# Side-chain preferences of a nanobody directed at a Prevotella chorismate binding enzyme

Target, the enzyme or possibly one domain of it: MCRFIETIRVERGVVSNAAYHLRRMNATRKHFWGDARELRMEDFATAIDPRMDCAKLRFEYDGTDIYNLSCTPYSRRTVRSLRLVTDNGIDYSYKSADRSALDRLKAMRDGSDEVIIVRNGLLTDTSYTNIALFDGCEWLTPKSPLLAGTQRASLIDRQRLREVDIRSDDLWSFDYIALFNAMMNLGEMILPVRTSVKRK

Starting nanobody (VHH, 119 residues): EVQLVESGGGLVQPGGSLRLSCAASGRTFGISSMGWFRQAPGQEREFVALINLYTGSTDYSDSAKGRFTISRDNAKNTVYLQMNSLKPEDTGVYFCAALGSDEDDDTYWGQGTQVTVSS

In silico complex, binder last:
Amino acid sequence: MCRFIETIRVERGVVSNAAYHLRRMNATRKHFWGDARELRMEDFATAIDPRMDCAKLRFEYDGTDIYNLSCTPYSRRTVRSLRLVTDNGIDYSYKSADRSALDRLKAMRDGSDEVIIVRNGLLTDTSYTNIALFDGCEWLTPKSPLLAGTQRASLIDRQRLREVDIRSDDLWSFDYIALFNAMMNLGEMILPVRTSVKRK
Amino acid sequence: EVQLVESGGGLVQPGGSLRLSCAASGRTFGISSMGWFRQAPGQEREFVALINLYTGSTDYSDSAKGRFTISRDNAKNTVYLQMNSLKPEDTGVYFCAALGSDEDDDTYWGQGTQVTVSS
């Protein structure tokens, strides 16, 4: 009984990264339910309210249908502090509606606002965003994230991010960390690494 | 908006058992998972057990596997942790946590209940 999530940024009716969202959800459906029809924009566009300045369009889906479709005003959380947590066995390569593995790690934030998840010594994601590290010249993103985010894919195609393995031990050699996902563009949430990421 | 109240802590001898309870009240509709974390003095808070309220699936830390059982009473919005074969290393404050279904939701915590395992 697997269900998956799409979360889509909509600004006054304009859908961000629509092609990337459609590609990901249909690739997921093909992988798990090879005979499922392709979903199209019109399958969820009726929920869009063009009067909202920034809205979160969110739904679950399986091989049959769309569920819990909503479009609500978006207000992002404040994140000022991060903590490293390790889970070498974590698998979230598809955006599952069962978020318990991520939620368990988020709950281990121990006074910090969010976690950076380390897998086999490498940085991956936070509990709800991809990440990028600024080396003084460019933004680097983990080559093997937990989830291949739609904005991440778009930014890589536009050559705004370079994919590299980033060791957790090397984290403090970077000036800044950016948190981003479908709802938060690269640059909207940037934290200085040295003061924002708790040392062990 | 969500309030969590733990109970059932106390002093117990090694090898003994305790059953913790966590009652959730307030706006509980959006909670997808509930679980238990613990913190010993001078230590970081650590994961103990989690139950997914949609699927009923459970997850346990290595130290809890085989000794602890998490369960839920849906009618009472209450989660239980049955702790058997307790060891001195299990001593700490046990916190109930409630996790929202949306990736943008925050985590809700109880005040904690003390568990002391001492001969």

Residues are numbered sequentially along each chain, without an antibody numbering scheme. All structures and binding outcomes described here are computed, and none comes from an experiment.

The site combines a helix, a strand surface and the neighbouring loops, and it is rich in basic residues. In the starting model, the acidic stretch of the binder's CDR3, D102 to D106, faces target K56, R58, K106 and R109. Binder F37, F47, L50, L99 and W109 rest against the helical region from target S100 to M108, while binder D59 pairs with target R104. Each trial mutates the incumbent, the best design so far, and is judged against it.

## 1. D104->Q

D104->Q, in CDR3, is predicted to leave binding about the same. The aspartate forms a salt bridge with target K56, whereas the neutral glutamine hydrogen-bonds to target Y74 and lies against Y74 and M183. The pose shifts: binder S32 and S33 gain hydrogen bonds to target D103, while binder E44 loses target R83 and binder F47 leaves target R104. These exchanges appear to cancel, and the starting design remains the incumbent.

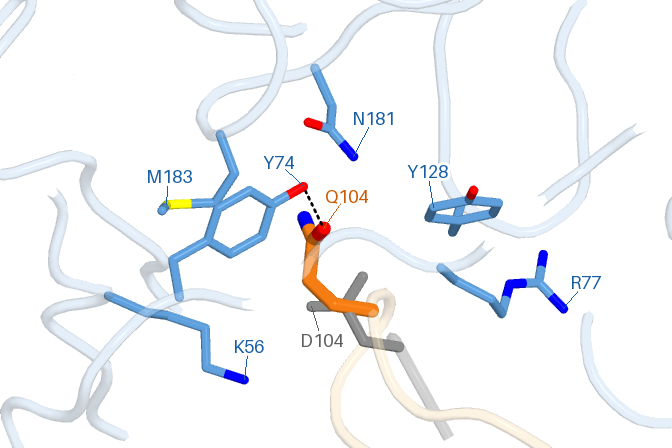
Binder D104->Q, with the old side chain in gray, the new one in orange and target residues, including K56, Y74 and M183, in blue. Only one of the repeated predictions is pictured each time, with dashes for its possible hydrogen bonds; the text counts only contacts that most of the models share.

## 2. S33->A + D102->S

S33->A + D102->S, in CDR1 and CDR3 respectively, gives a large predicted loss. In the incumbent, binder S33 only grazes target S100, but D102 forms salt bridges with target K56 and R58. The variant cannot be placed reliably on the target. Removing a carboxylate from this basic patch is a plausible cause, although the loss of the S33 hydroxyl may also matter. Neither mutation is kept.

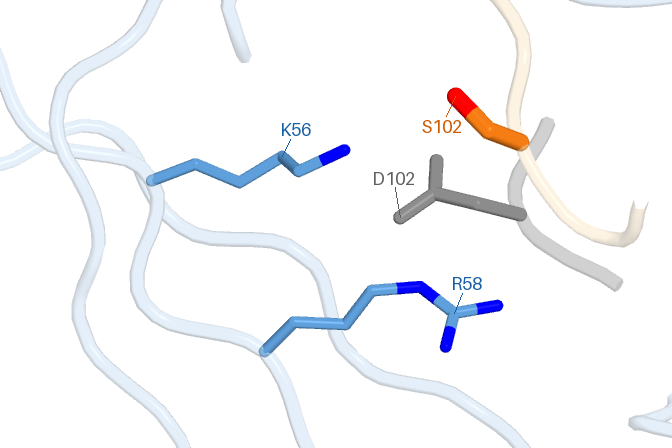
Binder D102->S laid onto the incumbent's pose, beside target K56 and R58.

## 3. S33->Y + L50->P

S33->Y + L50->P, spanning CDR1 and CDR2, is expected to reduce affinity sharply. Both original side chains face target S100, the leucine more closely, and the variant has no dependable binding pose. Tyrosine may be too bulky so near the helix, and proline, which lacks a backbone NH, may distort the binder's strand. The trial cannot separate these effects, and both mutations are discarded.

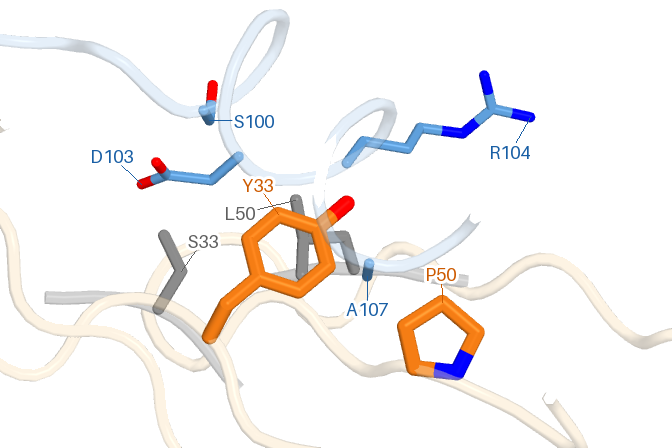
Binder S33->Y + L50->P near target S100, D103, R104 and A107.

## 4. D104->P

The CDR3 mutation D104->P is predicted to weaken binding. The salt bridge to target K56 is given up, and no convincing pose emerges. Because glutamine lacks the same charge and is tolerated, the likelier explanation is that the proline ring restricts the loop's backbone. The incumbent stands.

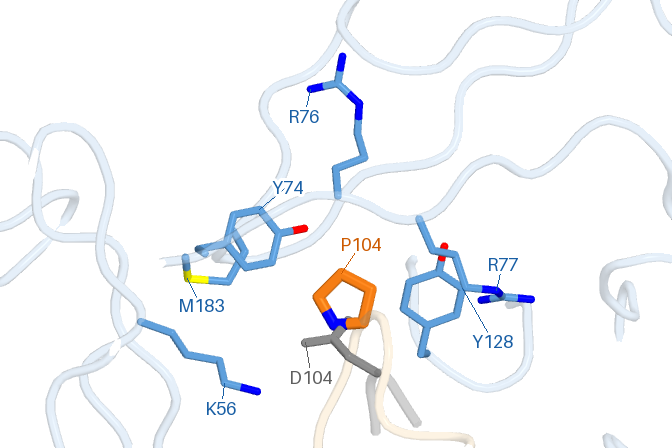
Binder D104->P among target K56, Y74, R77 and Y128.

## 5. L50->R

With L50->R in CDR2, the predicted loss is large. Leucine rests against target S100, while the arginine variant finds no well-defined position. A long cationic side chain probably fits poorly here, close to target R104 on an already basic surface. Leucine is retained.

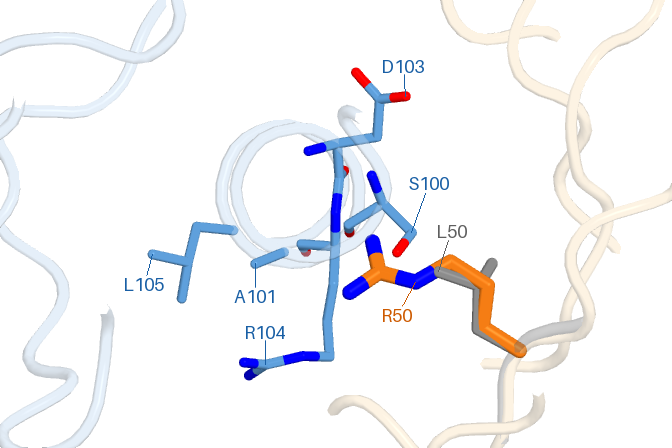
Binder L50->R laid onto the incumbent's pose, near target S100, D103 and R104.

## 6. E103->F + D104->I

E103->F + D104->I, at adjacent CDR3 positions, is predicted to weaken binding greatly. Binder E103 hydrogen-bonds to target T7, pairs with R58 and lies against R99 and Y128, while binder D104 pairs with target K56. Hydrophobic side chains can replace none of the polar interactions, and the variant's placement is uncertain. Loss of E103 is a reasonable suspect, but the β-branched isoleucine could also strain the loop. The pair is rejected.

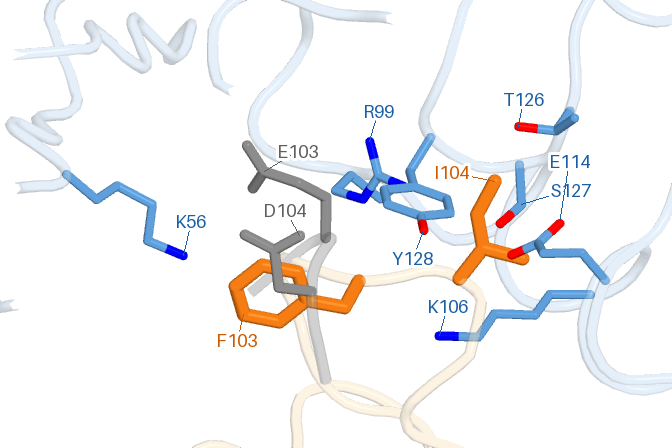
Binder E103->F + D104->I laid onto the incumbent's pose, with target K56, R99, K106 and Y128.

## 7. D104->G + T107->D

D104->G + T107->D, both in CDR3, gives a large predicted gain. The glycine gives up the salt bridge to target K56 and only brushes its surroundings. At binder position 107, a threonine that scarcely reaches the helix becomes an aspartate forming salt bridges with target K106 and R109.

The pose also shifts. Binder S32 and S33 gain hydrogen bonds to target D103, while binder E44, F47 and S101 lose contacts with target R83, R104 and R58, respectively. The serine bonds also appear in trial 1 without net benefit, so the new charge pairing, perhaps eased by a more flexible loop, is the more attractive explanation. Neither mutation is tested alone, and both enter the new incumbent.

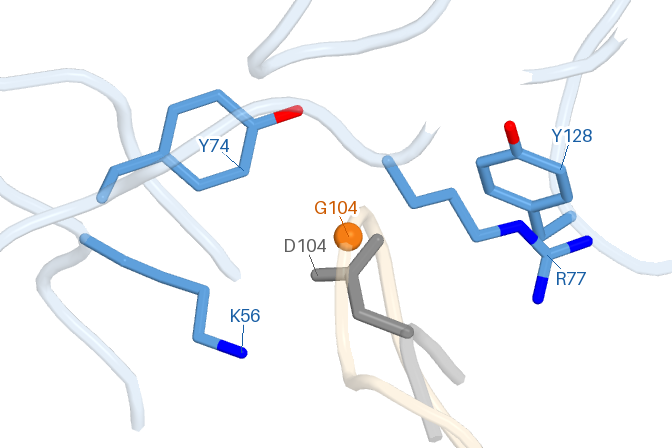
Binder D104->G, with target K56, Y74, R77 and Y128.

## 8. T55->N

In CDR2, T55->N is expected to enhance affinity. Threonine merely lies against target D98, whereas asparagine hydrogen-bonds to it. The amide reaches farther than the threonine hydroxyl and is a suitable donor for this acidic loop residue, which probably accounts for the improvement. N55 is carried forward.

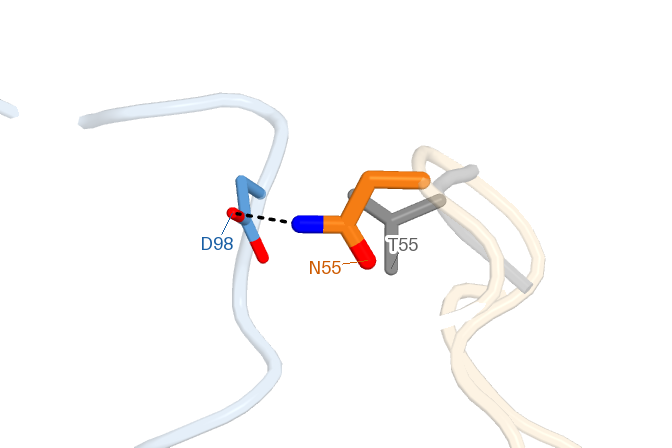
Binder T55->N beside target D98.

## 9. N52->H

N52->H, also in CDR2, is predicted to strengthen binding. Both asparagine and histidine sit against target S100, so the contacts do not explain the difference. The imidazole ring may simply cover the start of the helix more fully while remaining polar. H52 joins the incumbent.

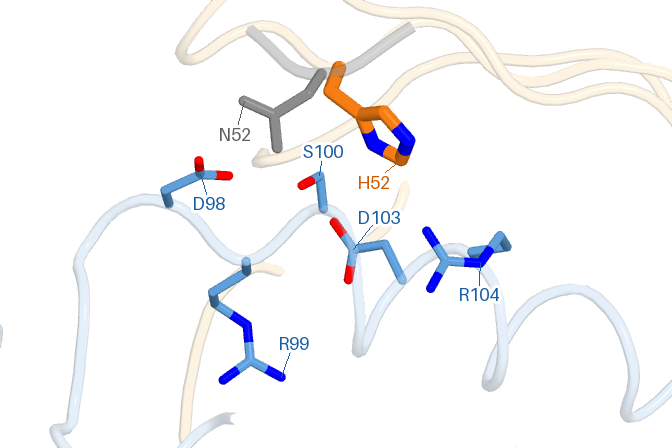
Binder N52->H near target D98, R99, S100 and D103.

## 10. F29->N + S101->Q

F29->N + S101->Q, in CDR1 and CDR3, produces no clear predicted change. Binder F29 only skims target R58 and S70, and the asparagine makes no lasting contact. At binder position 101, glutamine keeps the incumbent's backbone hydrogen bond to target R99 and adds a hydrogen bond to R58. The added bond may barely repay the cost of ordering and desolvating a flexible side chain. Neither mutation is adopted.

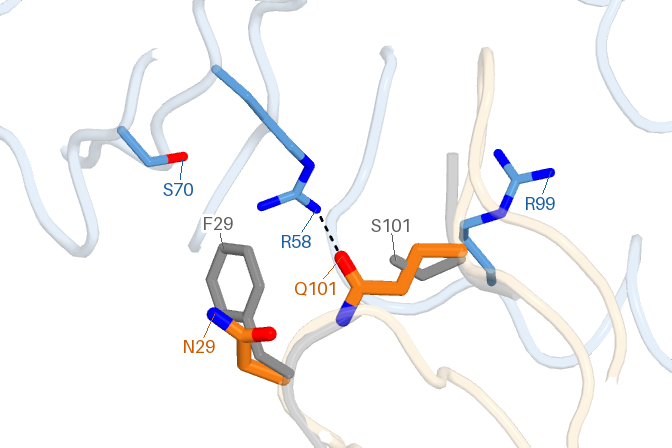
Binder F29->N + S101->Q, with target R58, S70 and R99.

## 11. F29->S

Predicted affinity is essentially unchanged by F29->S in CDR1. The ring's faint contact with target R58 and S70 disappears, and serine supplies nothing persistent in its place. Together with trial 10, this suggests that binder position 29 is peripheral. The incumbent keeps F29.

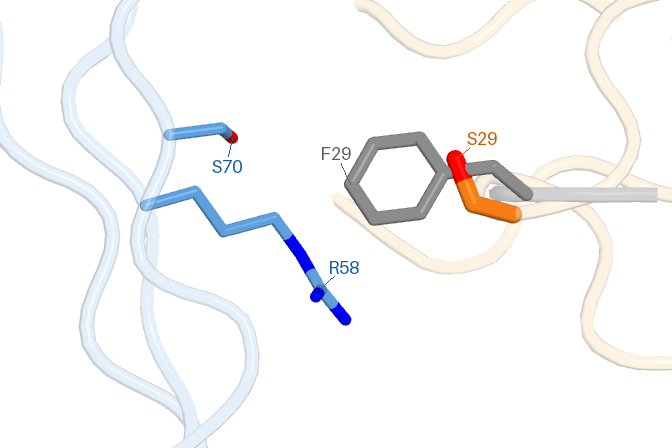
Binder F29->S near target R58 and S70.

## 12. S101->N

S101->N, in CDR3, brings neither a predicted gain nor a loss. Like glutamine, asparagine preserves the backbone bond to target R99 and hydrogen-bonds to R58. Binder E103 also gains hydrogen bonds to target Y74 and N181. Polar groups that can already bond to water may profit little from new partners, and S101 stays.

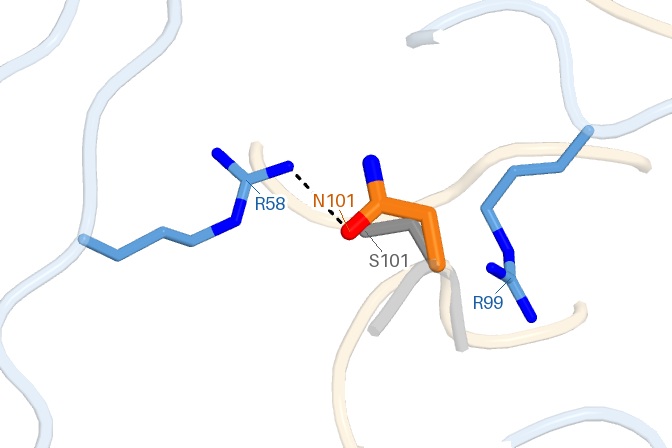
Binder S101->N, with target R58 and R99.

## 13. S32->N + Y54->K

S32->N + Y54->K, in CDR1 and CDR2, is expected to leave affinity much as it is. Binder S32 lies against target R99 and hydrogen-bonds to target D103, but the asparagine hardly reaches either. Binder Y54 bonds to the backbone of target M1 and R3 and covers A97 and D98, whereas lysine only grazes A97. Binder E103 also loses its packing against target N181. New hydrogen bonds from framework E44 and R45 to the backbone of target G111 may compensate. The incumbent is unchanged.

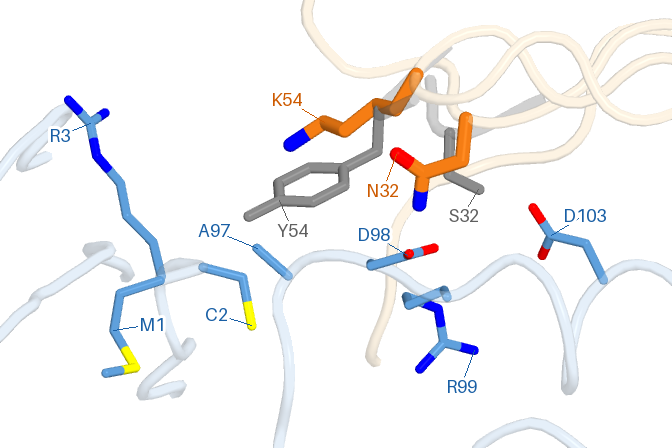
Binder S32->N + Y54->K, with target M1, R3, A97, D98, R99 and D103.

## 14. E103->D

Shortening a CDR3 acid through E103->D is predicted to have little effect on binding. In the incumbent, the glutamate hydrogen-bonds to target T7, pairs with K95 and lies against N181 and M183. Aspartate loses T7 and K95, but hydrogen-bonds to target Y74 and N181 and nestles against Y74, Y128 and M183. The backbone bond to target K56 survives. This region apparently offers alternative partners for either acid, and E103 is retained.

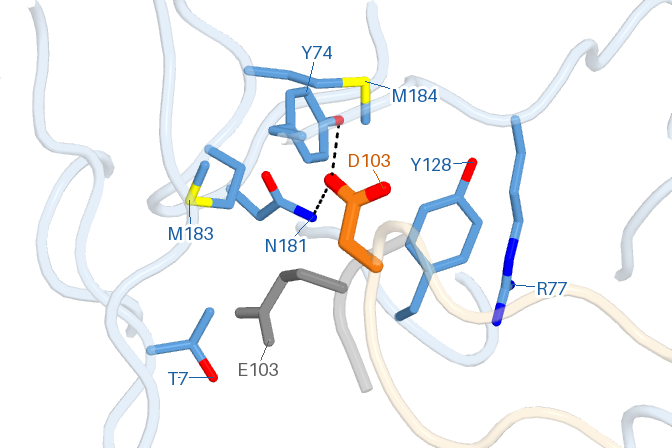
Binder E103->D among target T7, Y74, Y128, N181 and M183.

## 15. S32->N

On its own, the CDR1 mutation S32->N leaves predicted binding about level. Asparagine stays against target R99 but loses the hydrogen bond to target D103. Meanwhile, binder D102 gains contact with target R99, and binder E103 gains a backbone bond to target Y74. The serine's hydrogen bond thus seems replaceable, though the mutation offers no advantage and is not kept.

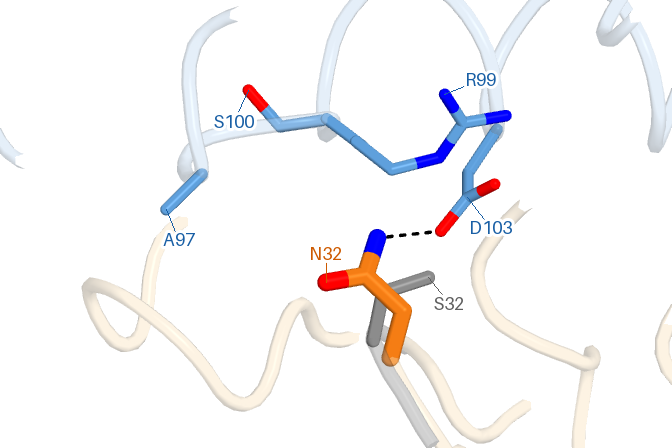
Binder S32->N beside target R99, S100 and D103.

## 16. G104->L

G104->L, in CDR3, is not expected to alter affinity appreciably. Glycine lightly touches target Y74, S75, R77 and Y128, and leucine is similarly loose against K56 and R77. Binder S101 loses its backbone bond to target R99 without evident cost. Tolerance of leucine argues that neither small size nor glycine's flexibility is essential, which points indirectly to D107 as the main source of the predicted gain in trial 7. G104 remains.

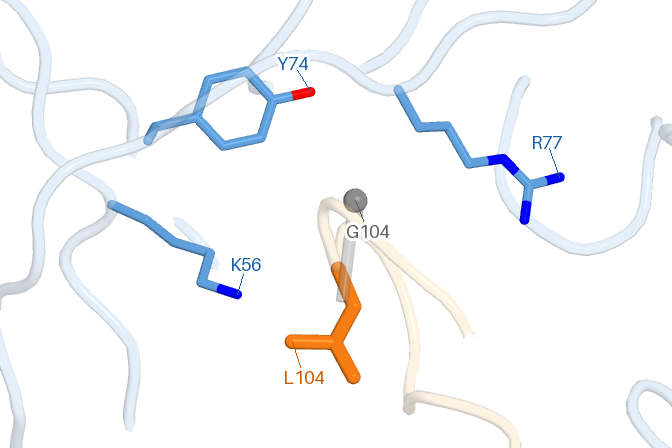
Binder G104->L, with target K56, Y74 and R77.

## The resulting design and what the target favors

The best design carries N52->H + T55->N + D104->G + T107->D. It shows a large predicted gain over the starting nanobody, and its interface is modelled with confidence.

Final sequence: EVQLVESGGGLVQPGGSLRLSCAASGRTFGISSMGWFRQAPGQEREFVALIHLYNGSTDYSDSAKGRFTISRDNAKNTVYLQMNSLKPEDTGVYFCAALGSDEGDDDYWGQGTQVTVSS

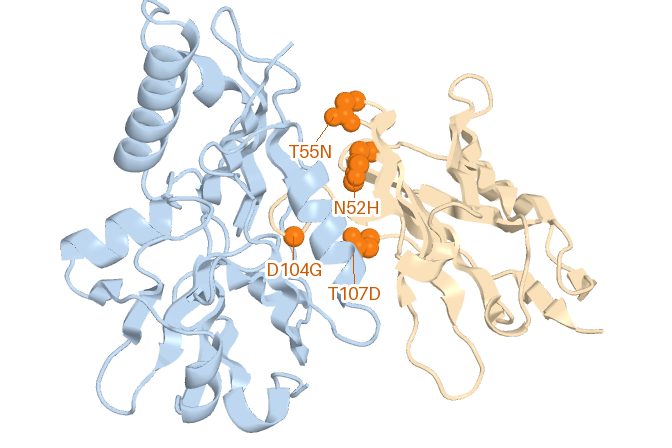
The whole final complex, with the target in pale blue, the binder in pale orange and the side chains that differ from the start as orange spheres.

The predictions favor an acidic CDR3 whose charges meet the target's basic residues. In the final model, binder D102 pairs with target R58 and K95, E103 with K95, D105 with K56, and D107 with K106 and R109. Position 103 accepts either acid. Both variants that remove the charge at 102 or 103 show large predicted losses, although each carries a second mutation.

In CDR2, the predictions favor histidine at 52 against target S100, asparagine at 55 as a donor to target D98, and retention of leucine at 50. The target helix is further held by binder S33, L50 and L99 at D103, by binder D59 at R104, and by framework F37 and F47 at A107.

Binder positions 29, 32, 54 and 101 tolerate the substitutions tried, and position 104 accepts several quite different side chains. The predictions argue against proline at 104 and arginine at 50 and, less directly, against proline at 50, tyrosine or alanine at 33, and a hydrophobic pair at 103 and 104.